Designing a minibinder against a putative DNA-binding protein from Alphaportoglobovirus

The target is a putative DNA-binding protein from Alphaportoglobovirus, with this sequence: MVGVLQFFNPESFVLTYIVKYEGLPVTEIFKKLNEEVKMDFSEFNEIIQLLIQQGFVSIRDDAKLFITDDGEKRDFALYLQVAVALYLRLMKNERL

The starting binder is: MTAQERADEKVREVQRRMLANPASDEAAVEALLDEFEAALTHEEKLRFLLEMIERGVRLGVPIPGDPEAMIRRLRELLAQ

In silico complex, binder last:
């Protein structure tokens, strides 16, 4: 279980919201995210720039955010970490 | 809502809560997984996991451990 925590960070959190709300403007995605987590807009923008630099996210002229193929795979990999943690938990219980 | 859609929504909720609180410890993660397990039958959980791990393999996404062994084990459990 401890190993799962090392994959969860603000960058991953923002990526997940961009995947969910793909095609919305930066400000709208920020509003959605800020309903669940307190993050200021400056911090959010810094993370957006990092995700773009890493090739996971693209931004169009109208400030709308889109996920790249690499970004989609990255997001699924994060999601899968939770699934693997659940698998290990279930396998432990099955071997009573 | 289908069992698969419920499972996906619950796993995404666990992911979001862990990400929203990066200081979460192992006990907090275990509590979130308890919520997930309460929402689904044993068979529904196994089918969900099998689909997700198989999809990860097909997409070439790195999976911790031995995904082929996980798939084999899940298929064995579902055949019981």
């Amino acid at each position: 279980m401890v190993g799962v925590l090392q994959f969860f960070n603000p960058e991953s959190f923002v990526l997940t919201y961009i995947v969910k709300y793909e095609g919305l403007p930066v400000t709208e995605i920020f509003k959605k995210l800020n309903e669940e987590v307190k993050m200021d807009f400056s911090e959010f923008n810094e993370i957006i720039q990092l995700l773009i630099q890493q090739g996971f996210v693209s931004i169009r002229d109208d400030a709308k955010l889109f996920i790249t193929d690499d970004g989609e795979k990255r997001d699924f990999a994060l999601y899968l970490q939770v699934a693997v943690a659940l698998y290990l938990r279930l396998m432990k219980n099955e071997r009573l | 809502m289908t069992a698969q859609e419920r499972a996906d929504e619950k796993v995404r909720e666990v992911q979001r809560r862990m990400l929203a609180n990066p200081a979460s410890d192992e006990a907090a993660v275990e509590a979130l997984l308890d919520e997930f397990e309460a929402a689904l039958t044993h068979e529904e959980k196994l089918r969900f996991l099998l689909e997700m791990i198989e999809r990860g393999v097909r997409l070439g996404v790195p999976i911790p451990g031995d995904p082929e062994a996980m798939i084999r084990r899940l298929r064995e459990l579902l055949a019981q």

All structures and binding outcomes here are computed predictions, and none has been tested by experiment.

The first trial, R12I + R16I + M52W, is computed to be neutral, so the starting design remains the baseline. In the binder's first helix, the arginines give up their salt bridges to target D75 and E36, while I12 meets target T16 and I16 lies against F13, E36 and V37. In the third helix, W52 covers the same target residues as methionine did: F76, Y79 and A83. New contacts elsewhere, including a salt bridge from binder R55 to target E72, may offset the losses.

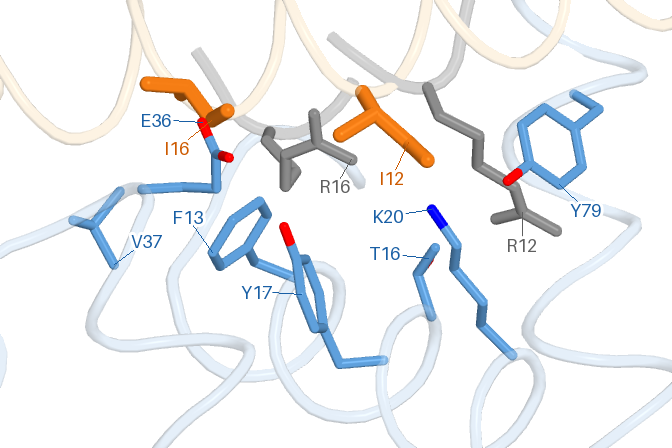
R12I and R16I near target F13, T16, E36 and Y79, with the old binder laid onto the new pose, old side chains gray, new ones orange and target residues blue. Throughout, dashed lines are the polar contacts of just the one model drawn; the discussion ignores those that don't recur across predictions.

L19H is expected to make little difference and is not kept. Leucine, late in the binder's first helix, touches target N9 and F13. Histidine keeps F13 and exchanges N9 for V37, so a more polar ring appears acceptable here.

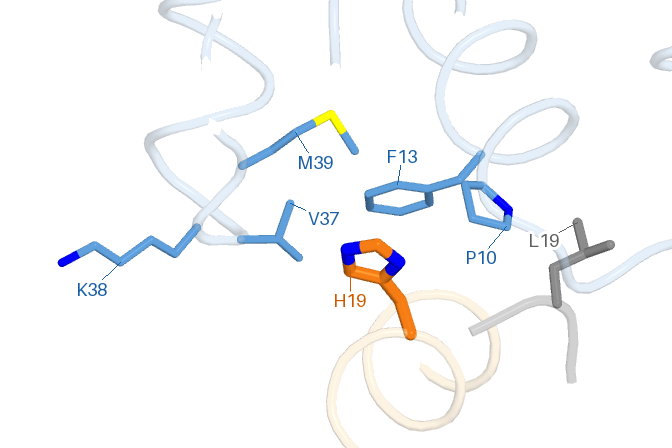
L19H beside target P10, F13 and V37, old binder superposed.

V11I + R16D + L19K is computed to be unfavorable and is discarded. The binder shifts on the target. I11 loses valine's hold on target Y79 and V82, and D16 finds no stable partner, while K19 leaves F13 for D75 and Y79. Aspartate could be repelled by target E36, which the arginine paired with, but any of these first-helix edits might be responsible.

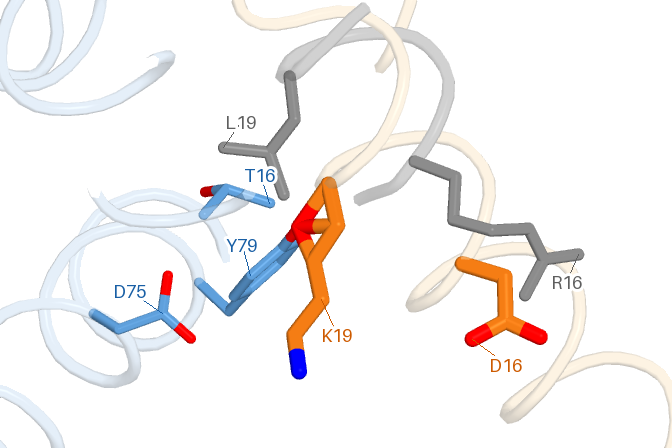
L19K and R16D with target T16, D75 and Y79, old binder superposed.

With L19I, the predicted binding is about unchanged, and leucine stays. Isoleucine rests against target P10, F13 and V37, a reasonable nonpolar substitute. Elsewhere, binder R73 gains a salt bridge to target E94 as binder R12 loses its own to D75.

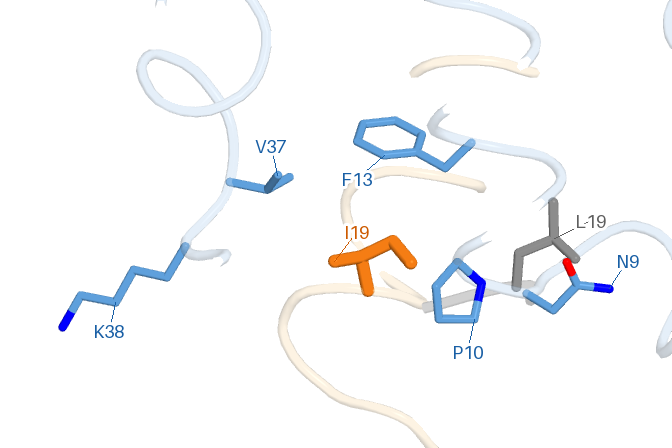
L19I near target N9, P10, F13 and V37, old binder superposed.

M70E is expected to hurt and is dropped. Methionine in the binder's fourth helix lies against target Y87, and glutamate keeps that contact while adding a hydrogen bond. However, binder L74 comes away from Y87, and binder L33 and L49 from target L86. A charge in this nonpolar cluster probably costs more than the hydrogen bond repays.

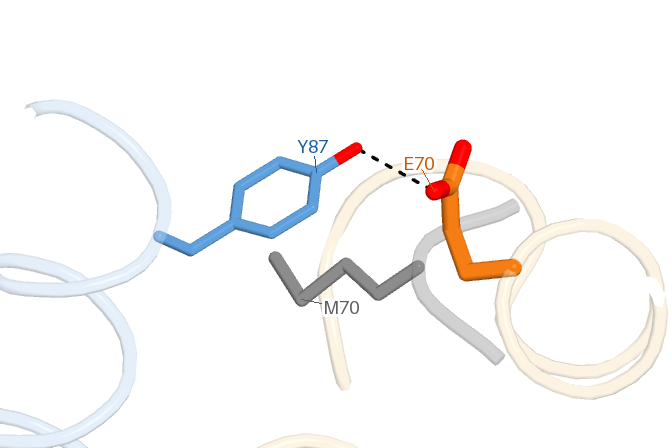
M70E next to target Y87.

L19F is computed to be neutral and is not adopted. The larger ring reaches target P10, F13, V37 and M39, while binder V11 loses target V82. Histidine, isoleucine and phenylalanine all preserve the F13 contact and all match leucine, suggesting that position 19 is tolerant of shape and gains little from extra coverage.

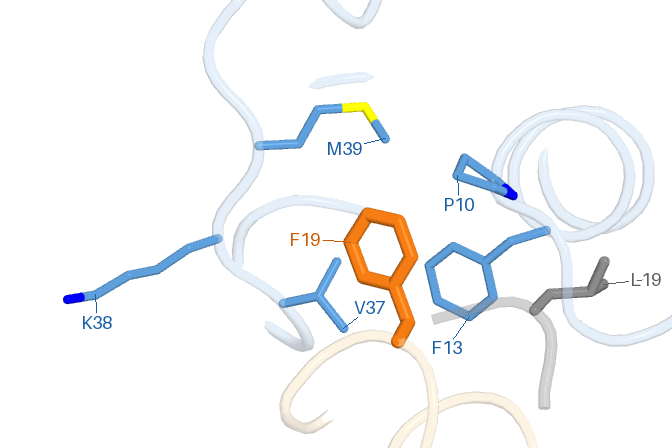
L19F among target P10, F13, V37 and M39, old binder superposed.

E26R leaves the predicted binding much as it is, so the baseline stands. Glutamate in the binder's second helix leans on target M1, whereas arginine only grazes M1 and L5. Neither forms a salt bridge, which may be why reversing the charge matters so little.

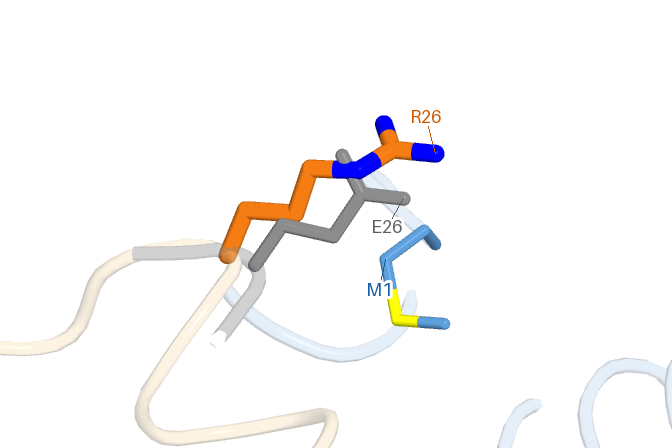
E26R near target M1, old binder superposed.

M18W is expected neither to help nor to hurt, and is set aside. Methionine in the binder's first helix contacts target F8, and tryptophan extends this to N9. Meanwhile, binder R12 loses target D75 and approaches the like-charged K20, possibly cancelling any benefit from the larger ring.

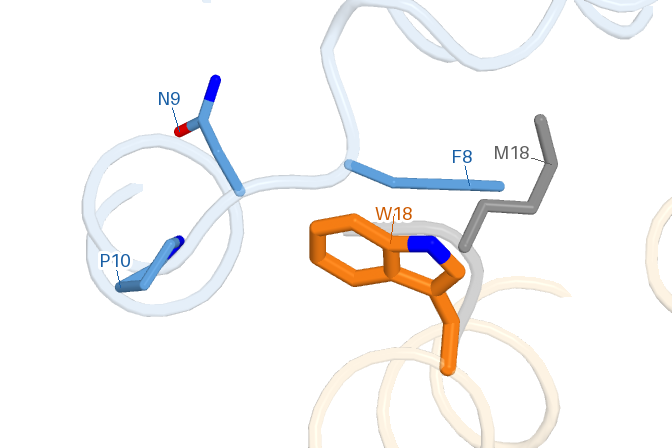
M18W beside target F8, N9 and P10, old binder superposed.

Q15N is also computed to be neutral and is not carried forward. Glutamine in the binder's first helix rests on target F8, while the shorter asparagine only brushes T16, L78, Y79 and V82. In this baseline, the glutamine's contact seems to contribute little.

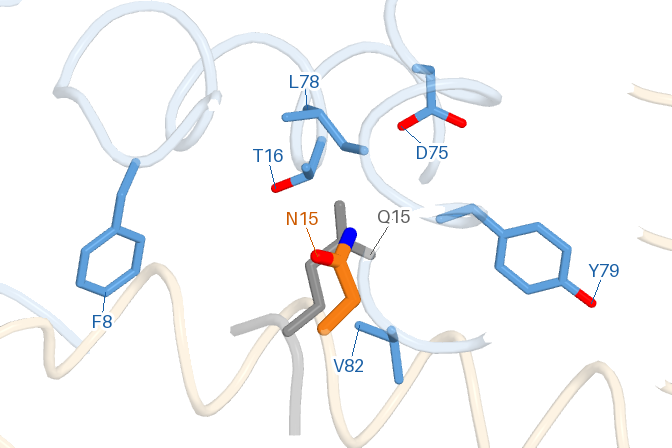
Q15N with target F8, T16, L78, Y79 and V82.

For A20M, no real change is predicted, and alanine is retained. Near the end of the binder's first helix, alanine just skims target V37. Methionine is long enough to reach F13, but that contact brings no net gain, and binder L33 loses target M1.

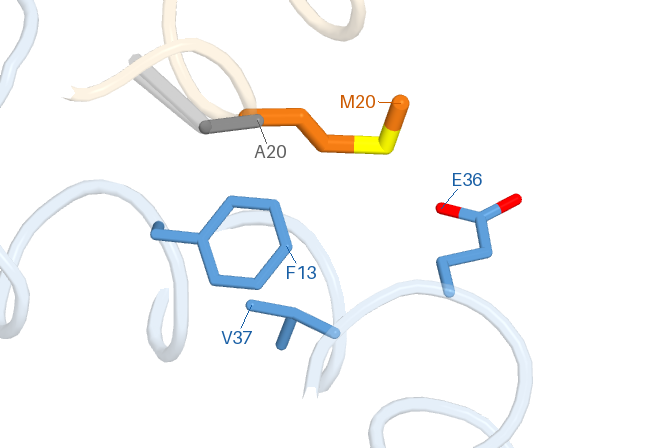
A20M near target F13, E36 and V37.

A20S is computed to be favorable and becomes the baseline. Like alanine, serine hardly reaches target V37, so its own contacts do not explain the result. The differences lie earlier in the helix: binder V11 and R12 now meet target F7, and binder Q15 hydrogen-bonds to the F7 backbone. Binder V11 releases target V82, and R12 gives up D75. The serine may act indirectly, favoring a slightly different seating of this helix.

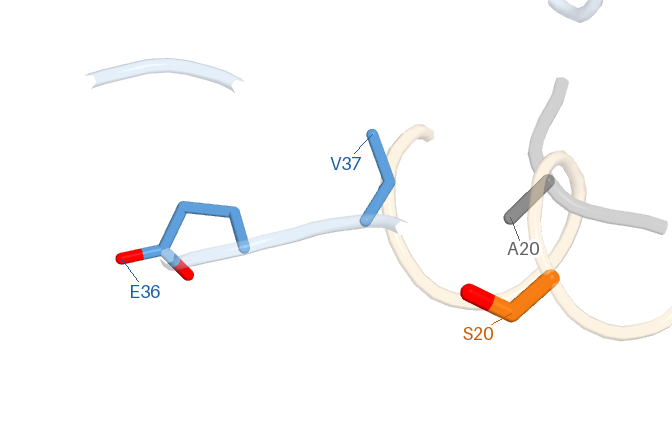
A20S near target E36 and V37, old binder superposed.

K45W is expected to hurt, so the A20S design remains the baseline. Lysine in the binder's third helix has no lasting target contact, and tryptophan reaches target L86. Yet binder R12, D25 and A28 lose target F7, L5 and F8, respectively. The added bulk may disturb the fit against the target's N-terminal segment.

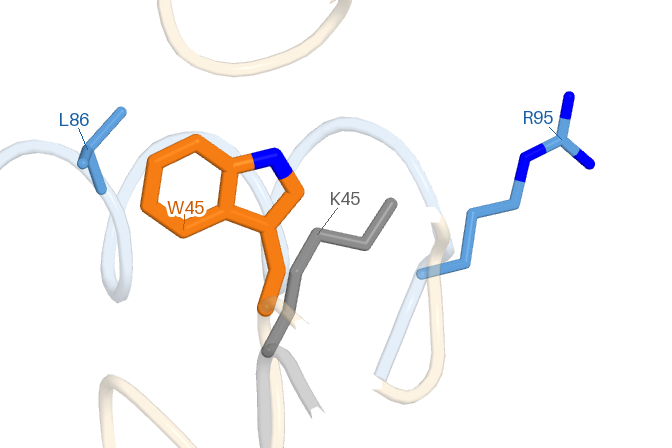
K45W with target L86 and R95.

R16Q + I53L + R55M is computed to be strongly unfavorable and is rejected. Q16 stays against target F13 and E36 but replaces the E36 salt bridge with hydrogen bonds to Y17 and E36. In the third helix, L53 remains marginal near target L80, and M55 keeps arginine's contact with F76. Binder V11 and R12 both lose target F7. That loss or the removal of positive charges could explain the drop, but no edit is isolated.

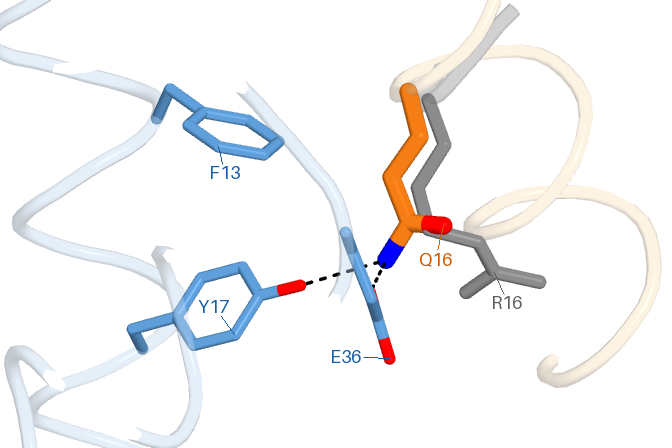
R16Q beside target F13, Y17 and E36.

M18Y + L33F + L59R is expected to help, and all three edits join the baseline. Y18 keeps methionine's contact with target F8. In the binder's second helix, L33 touches only target R89, whereas F33 spreads across L86, R89 and L90. At the end of the third helix, R59 preserves leucine's contact with target F76 and adds a salt bridge to E72. Both gains make chemical sense, a broad ring on a largely nonpolar patch and a positive tip beside an acid, but the credit belongs to the set.

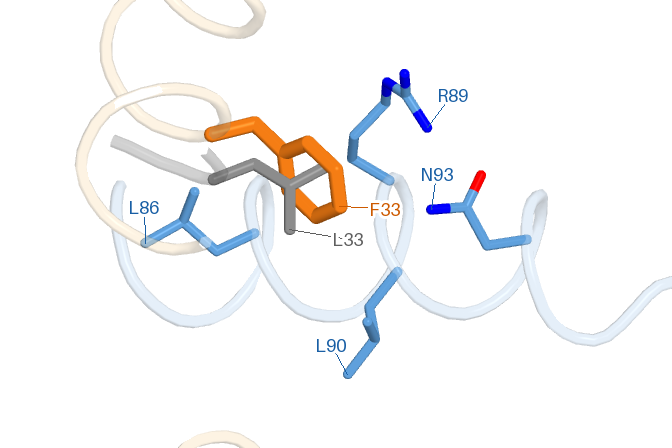
L33F against target L86, R89, L90 and N93.

M52Q is computed to be favorable and is carried forward. Methionine in the binder's third helix contacts target F76 and Y79, while glutamine keeps only Y79. Farther away, binder V29 gains target A85 and binder H42 hydrogen-bonds to target E94. The local contacts do not account for the improvement, which may come from a small adjustment of the whole interface.

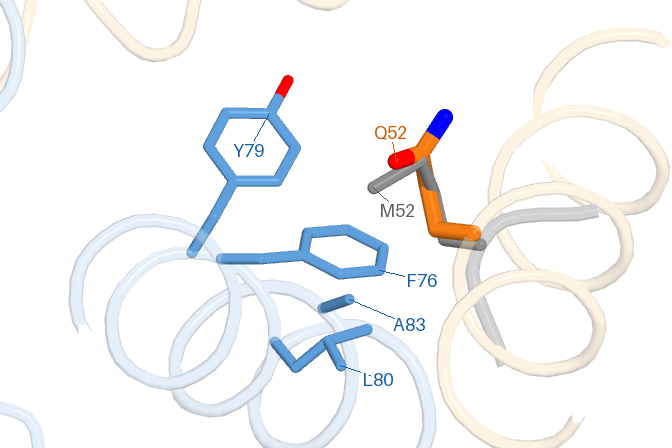
M52Q with target F76, Y79, L80 and A83.

R16H + E26G + L74F is expected to hurt badly, and the M52Q design stays as the baseline. H16 loses arginine's salt bridge to target E36 and its close fit against F13 and V37. G26 gives up target M1, while F74 keeps leucine's contact with target Y87. The binder moves, and its V11, V14 and Q15 lose their links to target F7 and F8. The missing salt bridge and a helix-weakening glycine are both plausible causes.

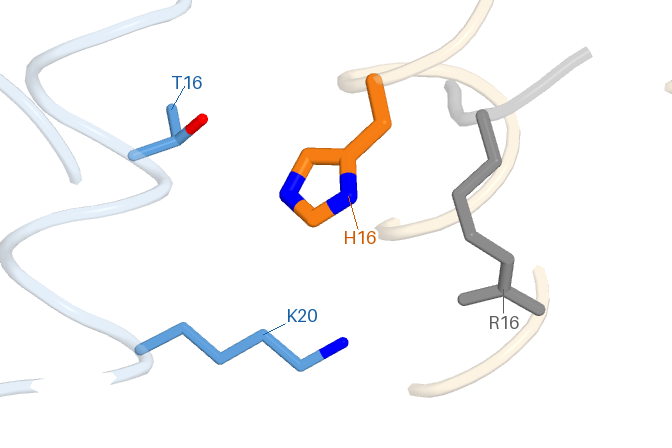
R16H near target T16 and K20, old binder superposed.

G56A is computed to be unfavorable and is not kept. Glycine in the binder's third helix leaves a little room over target F76 and L80, and alanine's methyl presses against both. The binder shifts, with V11 and V14 moving from target F7 and F8 to V82, and Q15 losing its backbone hydrogen bond. The helices probably approach too closely here to admit even a methyl group.

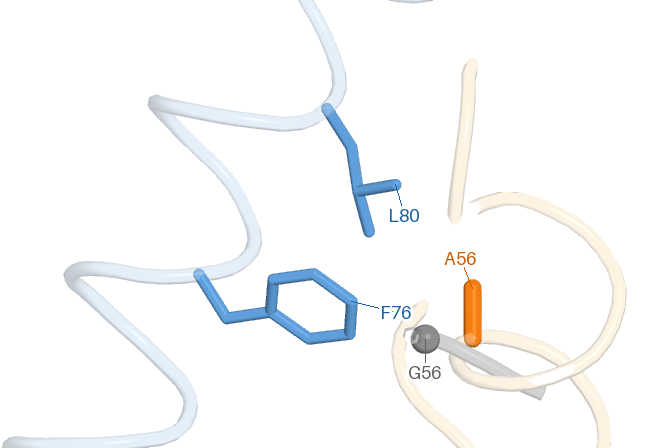
G56A facing target F76 and L80.

R12V is expected to hurt severely and is discarded. The binder's arginine lies along target Y79, but valine makes no consistent contact. Binder D25 also loses target V4 and L5, and binder V29 loses A85. Valine's short reach and poor fit to helices may both matter. The similarly branched isoleucine was tolerated in the first trial, with other edits and an earlier baseline, so the need for arginine may depend on context.

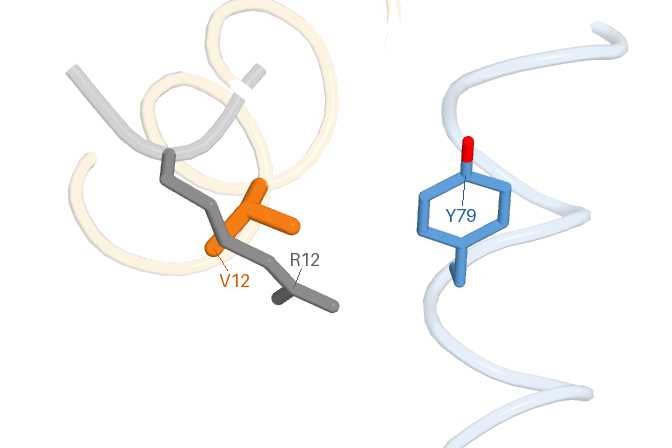
R12V near target Y79, old binder superposed.

Q15M is computed to be very unfavorable, leaving the baseline unchanged. The binder's glutamine contacts target F7, F8 and F13 and hydrogen-bonds to the F7 backbone. Methionine finds F8, S12, F13 and L78, but its side chain cannot donate that bond. Binder D8 and R12 lose target Y79, and R12 nears the positive K20. The earlier neutrality of Q15N is consistent with this, since that baseline had no such hydrogen bond to lose.

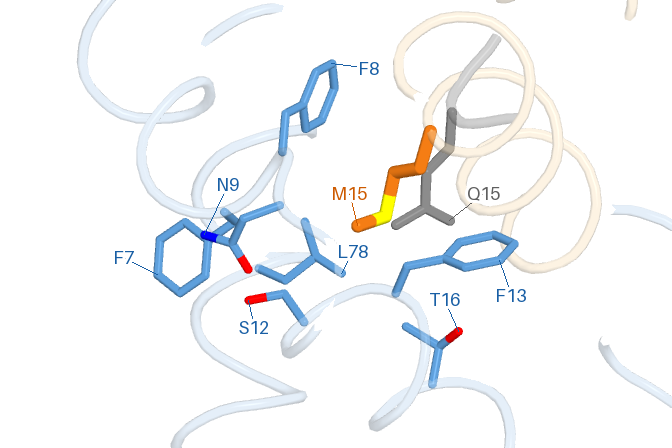
Q15M among target F7, F8, S12, F13 and L78.

The best design carries M18Y + A20S + L33F + M52Q + L59R. It has a confidently predicted interface and is computed to be far more favorable than the start. Its sequence is: MTAQERADEKVREVQRRYLSNPASDEAAVEALFDEFEAALTHEEKLRFLLEQIERGVRRGVPIPGDPEAMIRRLRELLAQ

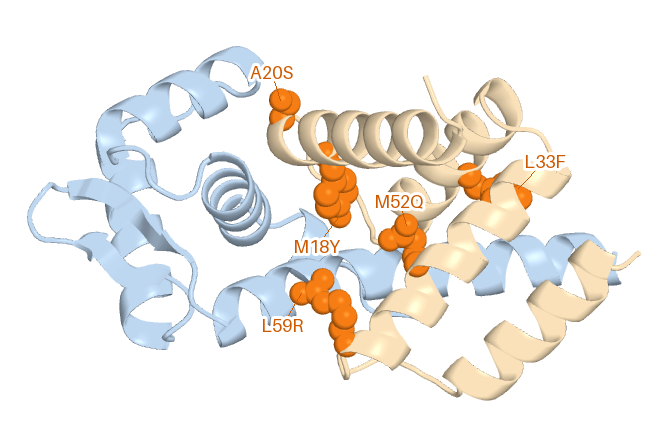
The final complex, with the target pale blue, the binder pale orange and side chains that differ from the start as orange spheres.

The predictions favor a binder that holds both the target's N-terminal segment and its long C-terminal helix. In the binder's first helix, they favor nonpolar or aromatic side chains at 11, 14 and 18 against target F7 and F8, and glutamine at 15 to bond with the F7 backbone. Binder D8 and R12 engage target Y79. Binder R16 pairs with target E36, although its replacements were tried only in combinations. Position 19 accepts several uncharged shapes against target F13, and serine is preferred at 20.

Along the target's C-terminal helix, the favored binder places F33, F36 and L49 around target L86, and M70 and L74 against Y87. Binder E30 and R59 pair with target R89 and E72, with F33 and R59 supported only as part of a joint change. Glutamine is preferred to methionine at binder position 52, and glycine to alanine at 56.

The predictions argue against acid at binder position 70, tryptophan at 45, added bulk at 56, valine at 12 and loss of the hydrogen bond from 15. Above all, they disfavor edits that buy a local contact while loosening the binder's hold on target F7 and F8.